The target was a LysR family transcriptional regulator from Pseudomonadales.

Target sequence: MSQAHDKLIGTVPSRIVEQAAIALTTYDGSVAEFNVASWLQLQGHAGLVVSLVAKYRDGQQQREAAVDHGRTDGAGKILLSGVAQLPVRHKIEELQIYLRPAAKVTAITVEELFVHPVEPVAAEMKAVQA

Starting minibinder sequence: SEELWAELKNMSFRLNREIAASPKARSLTPLLFEFFENLKEYYRSGSEEALKRIFEIKEEIERELRA

Structure prediction before any mutation:
Amino acid sequence: MSQAHDKLIGTVPSRIVEQAAIALTTYDGSVAEFNVASWLQLQGHAGLVVSLVAKYRDGQQQREAAVDHGRTDGAGKILLSGVAQLPVRHKIEELQIYLRPAAKVTAITVEELFVHPVEPVAAEMKAVQA
Amino acid sequence: SEELWAELKNMSFRLNREIAASPKARSLTPLLFEFFENLKEYYRSGSEEALKRIFEIKEEIERELRA
């Protein structure tokens, strides 16, 4: 899948990224998780395979993780959603959500982009271990 | 249909905003994830079970926001 067609659809607010960074440090965790959902319209691109990709900066290294993929409908519309599972070796500093279409797309309407951190399950386990 | 899809899309916009504004946002995100999984299932396959689940989850989220 060519990354040359990647299109930025939104940047996650730094406050939310910092909350995830603090949670990783607090609970000695190694994976930041975010619920991501987006309603998109790709004008002129019916039946196109597209992927939702989280691109993040881990310290000084740019990294990415797949979130979801699907095929646009007859009007070029699609709902993509999933959990972005982001392995972090240093510190998550930045998070952006991209669309990765299978072919070049010239017009994308982002009708909604929803990004919320996942409640850490490890917090319950770490509290028991203390 | 287009009318049902507009309703579901507007429902998702409203829930997203209400959850983002709530002090319960983090505890409700698993329900919102399940909501979107059922939306995708319904969108992709027309599953009537998924549609029923969408409305059940919406009602549960609304109850939690009012609690």

All structures and outcomes described here were computed, and none was measured in an experiment.

## Round 1: F13Y and A20Y

Next to the starting design, the variant with F13Y and A20Y in helix 1 was predicted to bind worse. Binder F13 had rested against target W39, E111 and E112, whereas tyrosine kept only E112. The added hydroxyl may have fitted poorly, outweighing the packing that binder Y20 gained on target F114 and H116.

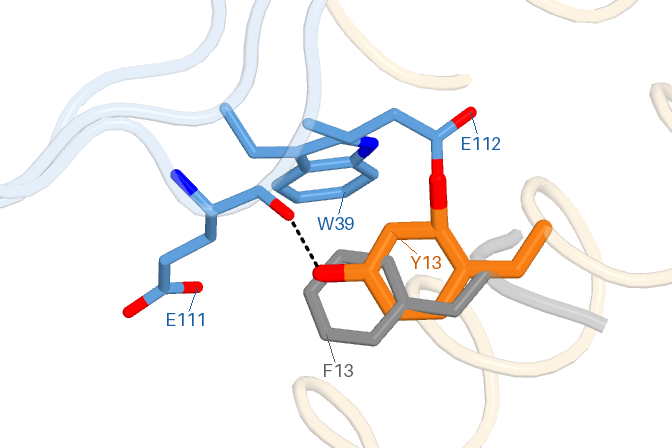
F13Y near target W39, E111 and E112, with the old side chain gray, the new one orange and target residues blue. Here and below, any dashes link polar atoms that lie close in one sampled model; a bond that most other predictions lack is treated as absent in the text.

## Round 2: R26V and R44K

What R26V and R44K in helix 2 did was reduce predicted binding. Binder R26 had leaned on target P117, while R44 had formed a salt bridge to target D68 and a hydrogen bond to the H69 backbone. Neither replacement held a steady contact, even though lysine preserved the positive charge.

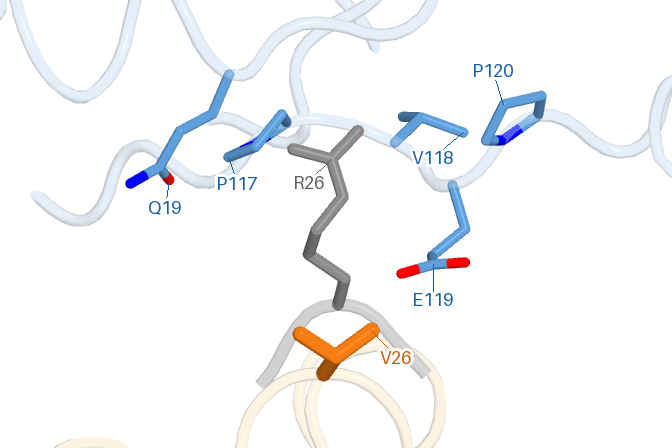
R26V near target Q19, P117 and E119.

## Round 3: N16T and F36V

With N16T in helix 1 and F36V in helix 2, the binder was modelled as a looser partner. Binder F36 had spanned target A37, L79, S81 and F114, but valine reached only L79. Binder T16 kept target F114 and added E112, so losing the broad ring seemed the likelier cause.

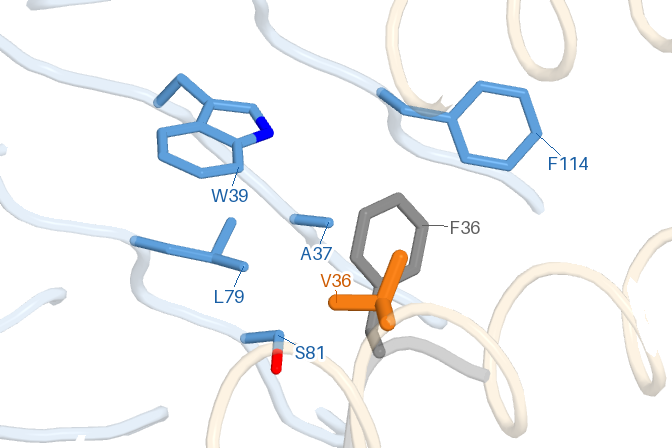
F36V near target A37, L79, S81 and F114.

## Round 4: N16Q and R26P

The N16Q and R26P variant performed worse in the predictions than the starting design, still the best design so far. Binder Q16 touched target E112 as well as F114, but proline gave up the contact with target P117. Lacking a backbone amide hydrogen, it may also have disturbed helix 2.

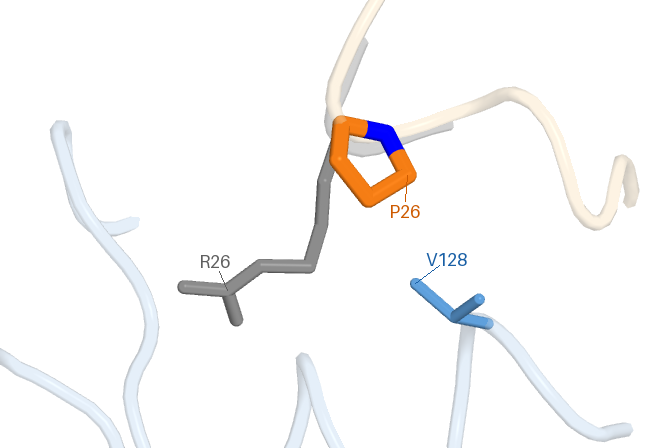
R26P near target V128, with the old binder laid onto the new pose.

## Round 5: W5Y and Y43F

The pair W5Y and Y43F was predicted to be strongly affinity-enhancing. In helix 1, binder Y5 kept the packing on target W39 and added K77. In helix 2, binder Y43 had hydrogen-bonded to target D73 and the K77 backbone; without the hydroxyl, F43 settled against target W39 and L79.

Binder S12 and L39 also gained packing on target W39, while binder R44 lost its polar contacts. Enclosing the target's large indole ring was plausibly worth more than those bonds, though neither substitution could be credited alone. Both were carried forward.

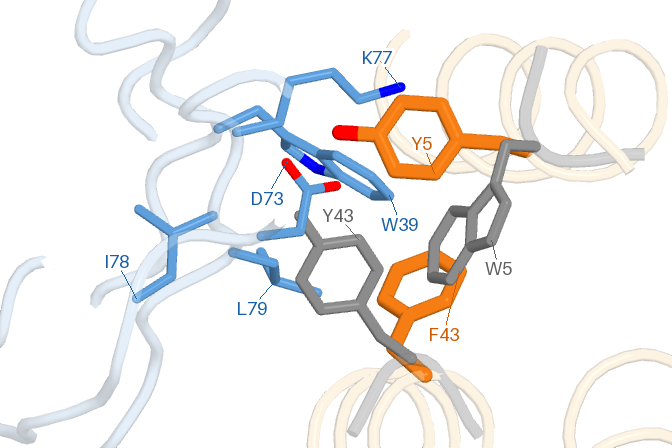
W5Y and Y43F near target W39, D73, K77 and L79.

## Round 6: Y5R and F43L

Given Y5R and F43L, computed binding dropped below that of the new best design so far. Binder R5 traded packing on target W39 and K77 for a salt bridge to D73, while binder L43 still reached target W39 and L79. The charge pair apparently could not make up for two lost rings.

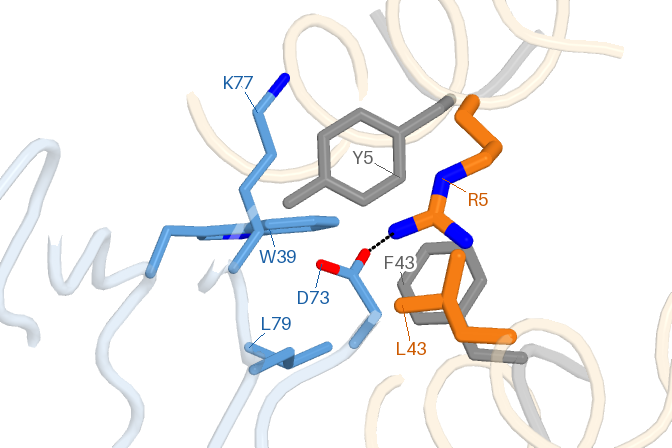
Y5R and F43L near target W39, D73, K77 and L79.

## Round 7: L8F and L32K

Next to the best design so far, the L8F and L32K variant was expected to bind worse. Binder position 8, in helix 1, only grazed target W39 with either residue. In helix 2, binder L32 had covered target F114, but lysine met N35 instead. The binder shifted and its F13 left target W39, suggesting that leucine had helped seat it.

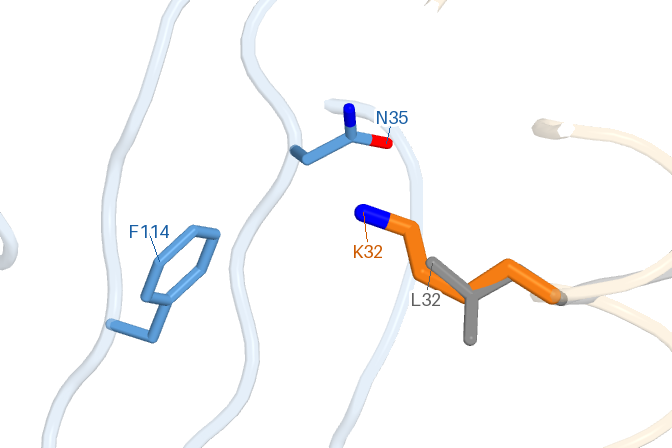
L32K near target N35 and F114, with the old binder laid onto the new pose.

## Round 8: F36W and K40S

What F36W and K40S did was sharply reduce predicted binding, and the binder could no longer be placed reliably. Its K40, in helix 2, had paired with target D68, hydrogen-bonded to S81 and lain against L79. Serine was probably too short for those jobs, and tryptophan may have crowded the neighbouring patch.

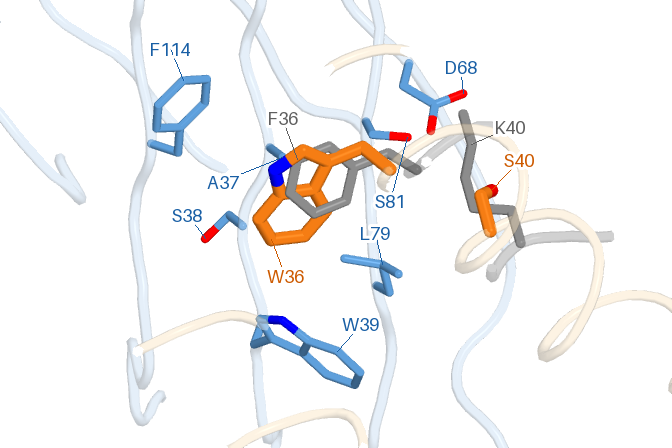
F36W and K40S near target A37, D68, L79 and S81.

## Round 9: R26K and F43A

With R26K and F43A built in, the binder became a far looser partner in the model. Alanine lost the ring's contacts with target W39 and L79, and lysine lost arginine's salt bridge to target E119. Uncovering the hydrophobic patch probably cost more, although the two effects were not separated.

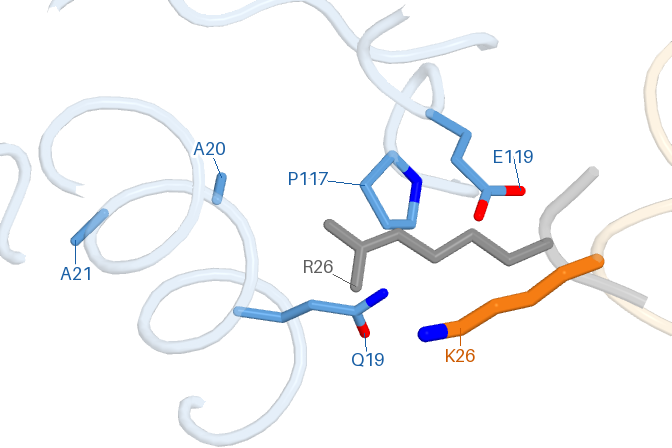
R26K near target Q19, P117 and E119.

## Round 10: Y5F and L39I

The Y5F and L39I variant was predicted to perform worse than the best design so far. Binder F5 still met target W39 and K77, and binder I39, in helix 2, still met target W39 and L79. These contacts did not explain the decline, though elsewhere binder T29 lost its hydrogen bond to target N35 and binder F43 left target L79.

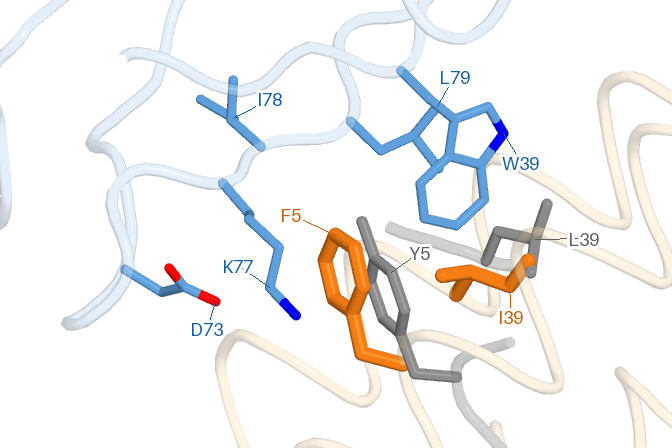
Y5F and L39I near target W39, K77 and L79.

## Round 11: L32V and K40F

The pair L32V and K40F was computed to be severely affinity-lowering. No dependable pose emerged, so the new contacts were unknown. Phenylalanine could offer neither a charge to target D68 nor side-chain hydrogen bonds to S81, and valine may have fallen short of target F114.

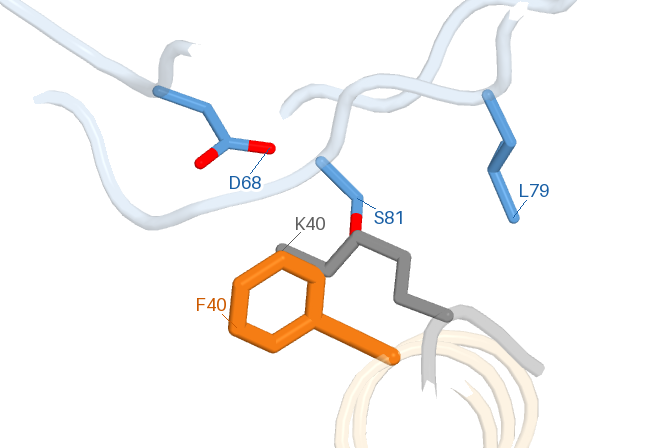
K40F near target D68, L79 and S81.

## Round 12: L32M and L39R

Given L32M and L39R, predicted binding dropped steeply. Binder R39 retained target W39 and L79 and added a salt bridge to E112, but binder M32 lost target F114. The pose moved, taking binder S12 and F13 off target W39, a loss that may have outweighed the new charge pair.

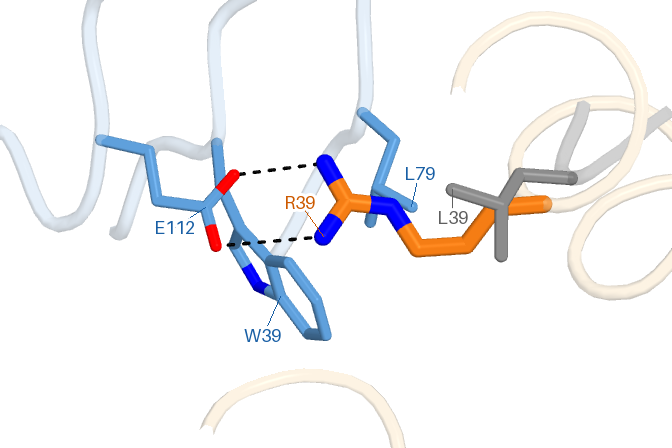
L39R near target W39, L79 and E112.

## Round 13: R26L and K40Y

Next to the best design so far, the R26L and K40Y variant was predicted to bind far worse. Its placement on the target was uncertain. The substitutions removed the binder's positive partners for target E119 and D68, and tyrosine's hydroxyl was presumably a poor stand-in for lysine's charged amine.

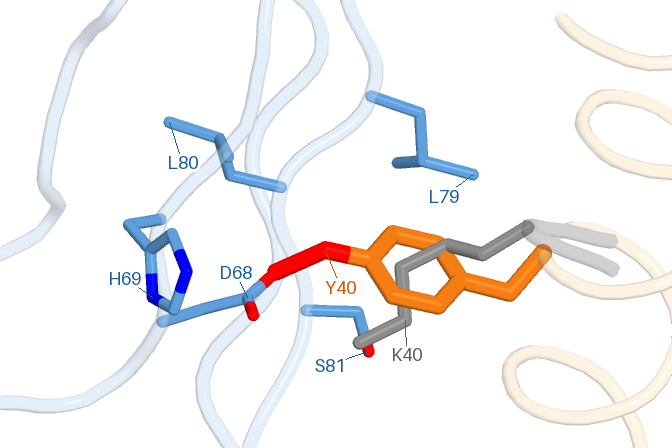
K40Y near target D68, L79 and S81.

## Round 14: N16K and K40H

What N16K and K40H did was cut modelled binding heavily. Binder K16 turned a hydrogen bond with target E112 into a salt bridge and stayed on F114. Binder H40 hydrogen-bonded to target D68 but lost the salt bridge and the contacts with L79 and S81, again suggesting a need for lysine's reach and charge.

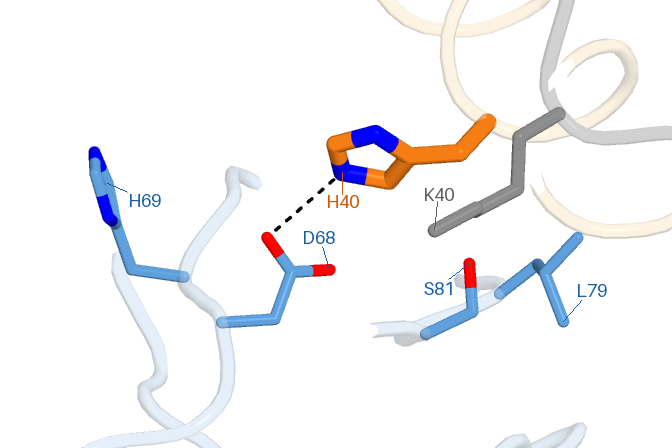
K40H near target D68, L79 and S81.

## Round 15: I19A and F36Y

With I19A and F36Y, the binder was predicted to be an essentially unchanged partner, and neither substitution was kept. Binder I19, in helix 1, had only brushed target H116, so alanine had little to lose. Binder Y36 preserved the packing on target A37, L79 and S81, consistent with that patch accepting either six-membered ring.

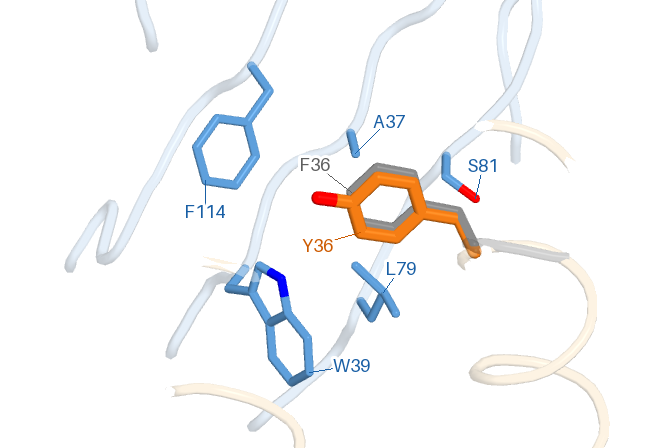
F36Y near target A37, L79 and S81.

## Round 16: R26K and T29N

The R26K and T29N variant performed about on par with the best design so far in the predictions and was not retained. Early in helix 2, binder N29 added hydrogen bonds to target N35 and the P117 backbone and touched V118. Binder K26 contacted target E119 without a salt bridge, so gains and losses may have cancelled.

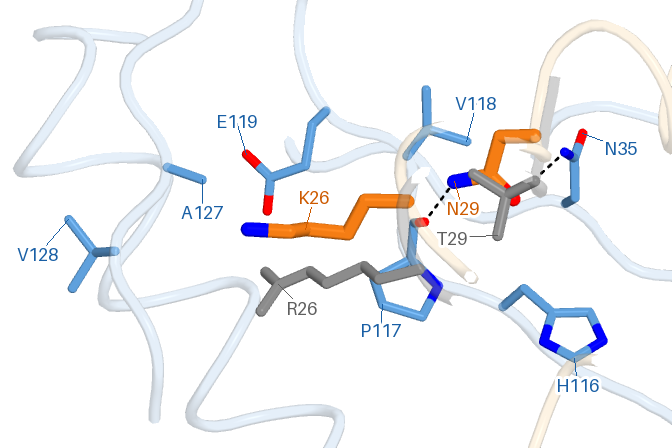
R26K and T29N near target N35, P117, V118 and E119.

## Round 17: T29Q and P30M

The pair T29Q and P30M was predicted to be affinity-enhancing. Binder Q29 kept the backbone hydrogen bond with target N35, bonded to that residue's side chain too, and packed against target N35, F114, H116 and V118. Binder M30 merely skimmed target V118, so glutamine's length and polar tip seemed the likelier source of the gain. Both were carried forward, although binder R26 lost its salt bridge and binder F36 and F43 left target L79.

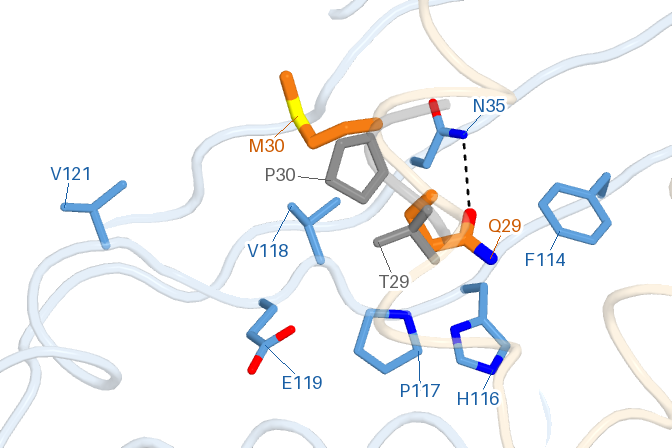
T29Q and P30M near target N35, F114, H116 and V118.

## Round 18: S12V and L32Q

Given S12V and L32Q, computed binding dropped far below that of the updated best design so far. In helix 1, binder V12 still touched target W39 but lost serine's hydrogen bond to it. Binder Q32 stayed on target F114, putting a polar amide where leucine had been. Either mismatch could have been costly.

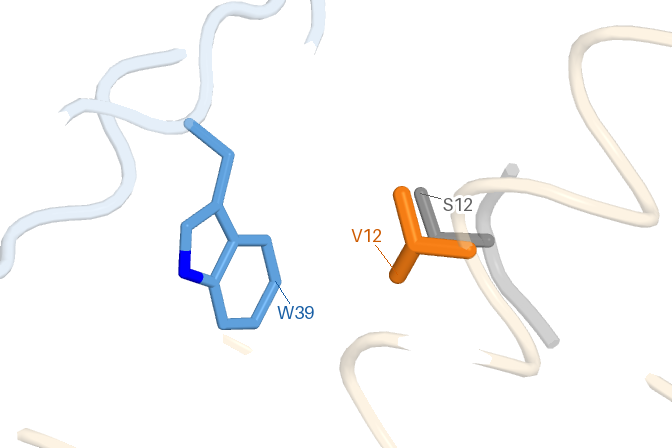
S12V beside target W39.

## Round 19: L8V and K9R

Next to the best design so far, the variant with L8V and K9R in helix 1 was predicted to bind far worse. Binder R9 kept the contact with target W39 and the salt bridge to E111, but brought its charge near target K77, possibly causing repulsion. Binder V8 lost a marginal contact with target W39, and its branching may have weakened the helix.

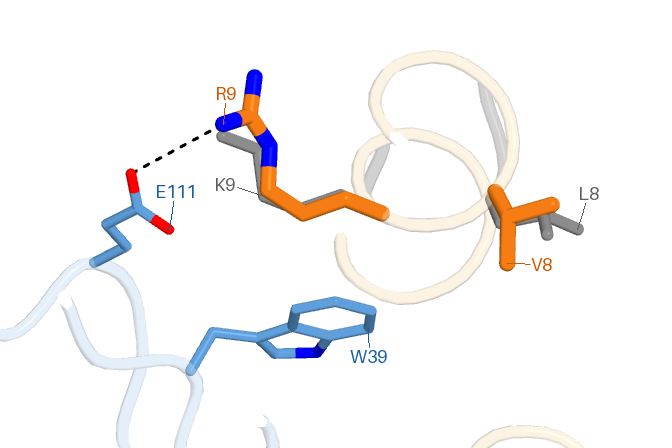
L8V and K9R near target W39 and E111.

## The final design

The best design overall came from round 17 and carried W5Y, T29Q, P30M and Y43F. It was predicted to bind far better than the start, with a confidently modelled interface.

Final sequence: SEELYAELKNMSFRLNREIAASPKARSLQMLLFEFFENLKEYFRSGSEEALKRIFEIKEEIERELRA

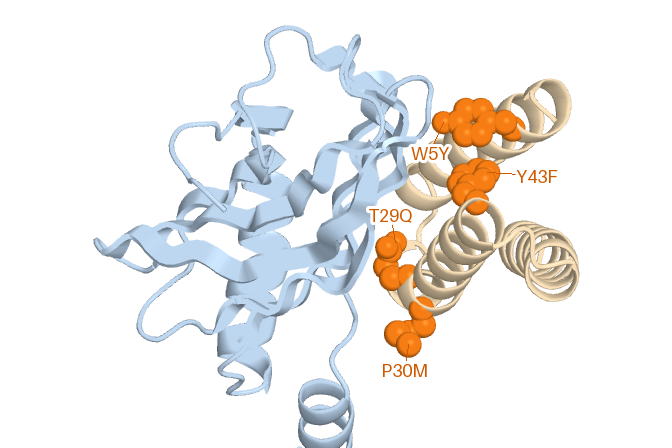
The final complex, with the target pale blue, the binder pale orange and side chains that differ from the start as orange spheres.

## What the target wanted

The predictions favored surrounding target W39 with binder Y5, F13, L39 and F43, supported by a small hydrogen-bonding S12 and by K9 paired with target E111. Along helix 2, they favored glutamine at binder position 29 for target N35 and nearby residues, leucine at 32 for target F114, phenylalanine or tyrosine at 36 for target A37 and S81, and lysine at 40 for target D68 and S81. Binder F33, never varied, covered target G82 and V83.

Every variant that replaced binder K40 was predicted to bind far worse, and every one that replaced L32 also lost ground. The predictions likewise disfavored removing the rings at binder positions 5, 36 and 43, or gaining a salt bridge at the expense of packing on target W39. Because substitutions always came in pairs, these preferences for single positions remained inferences.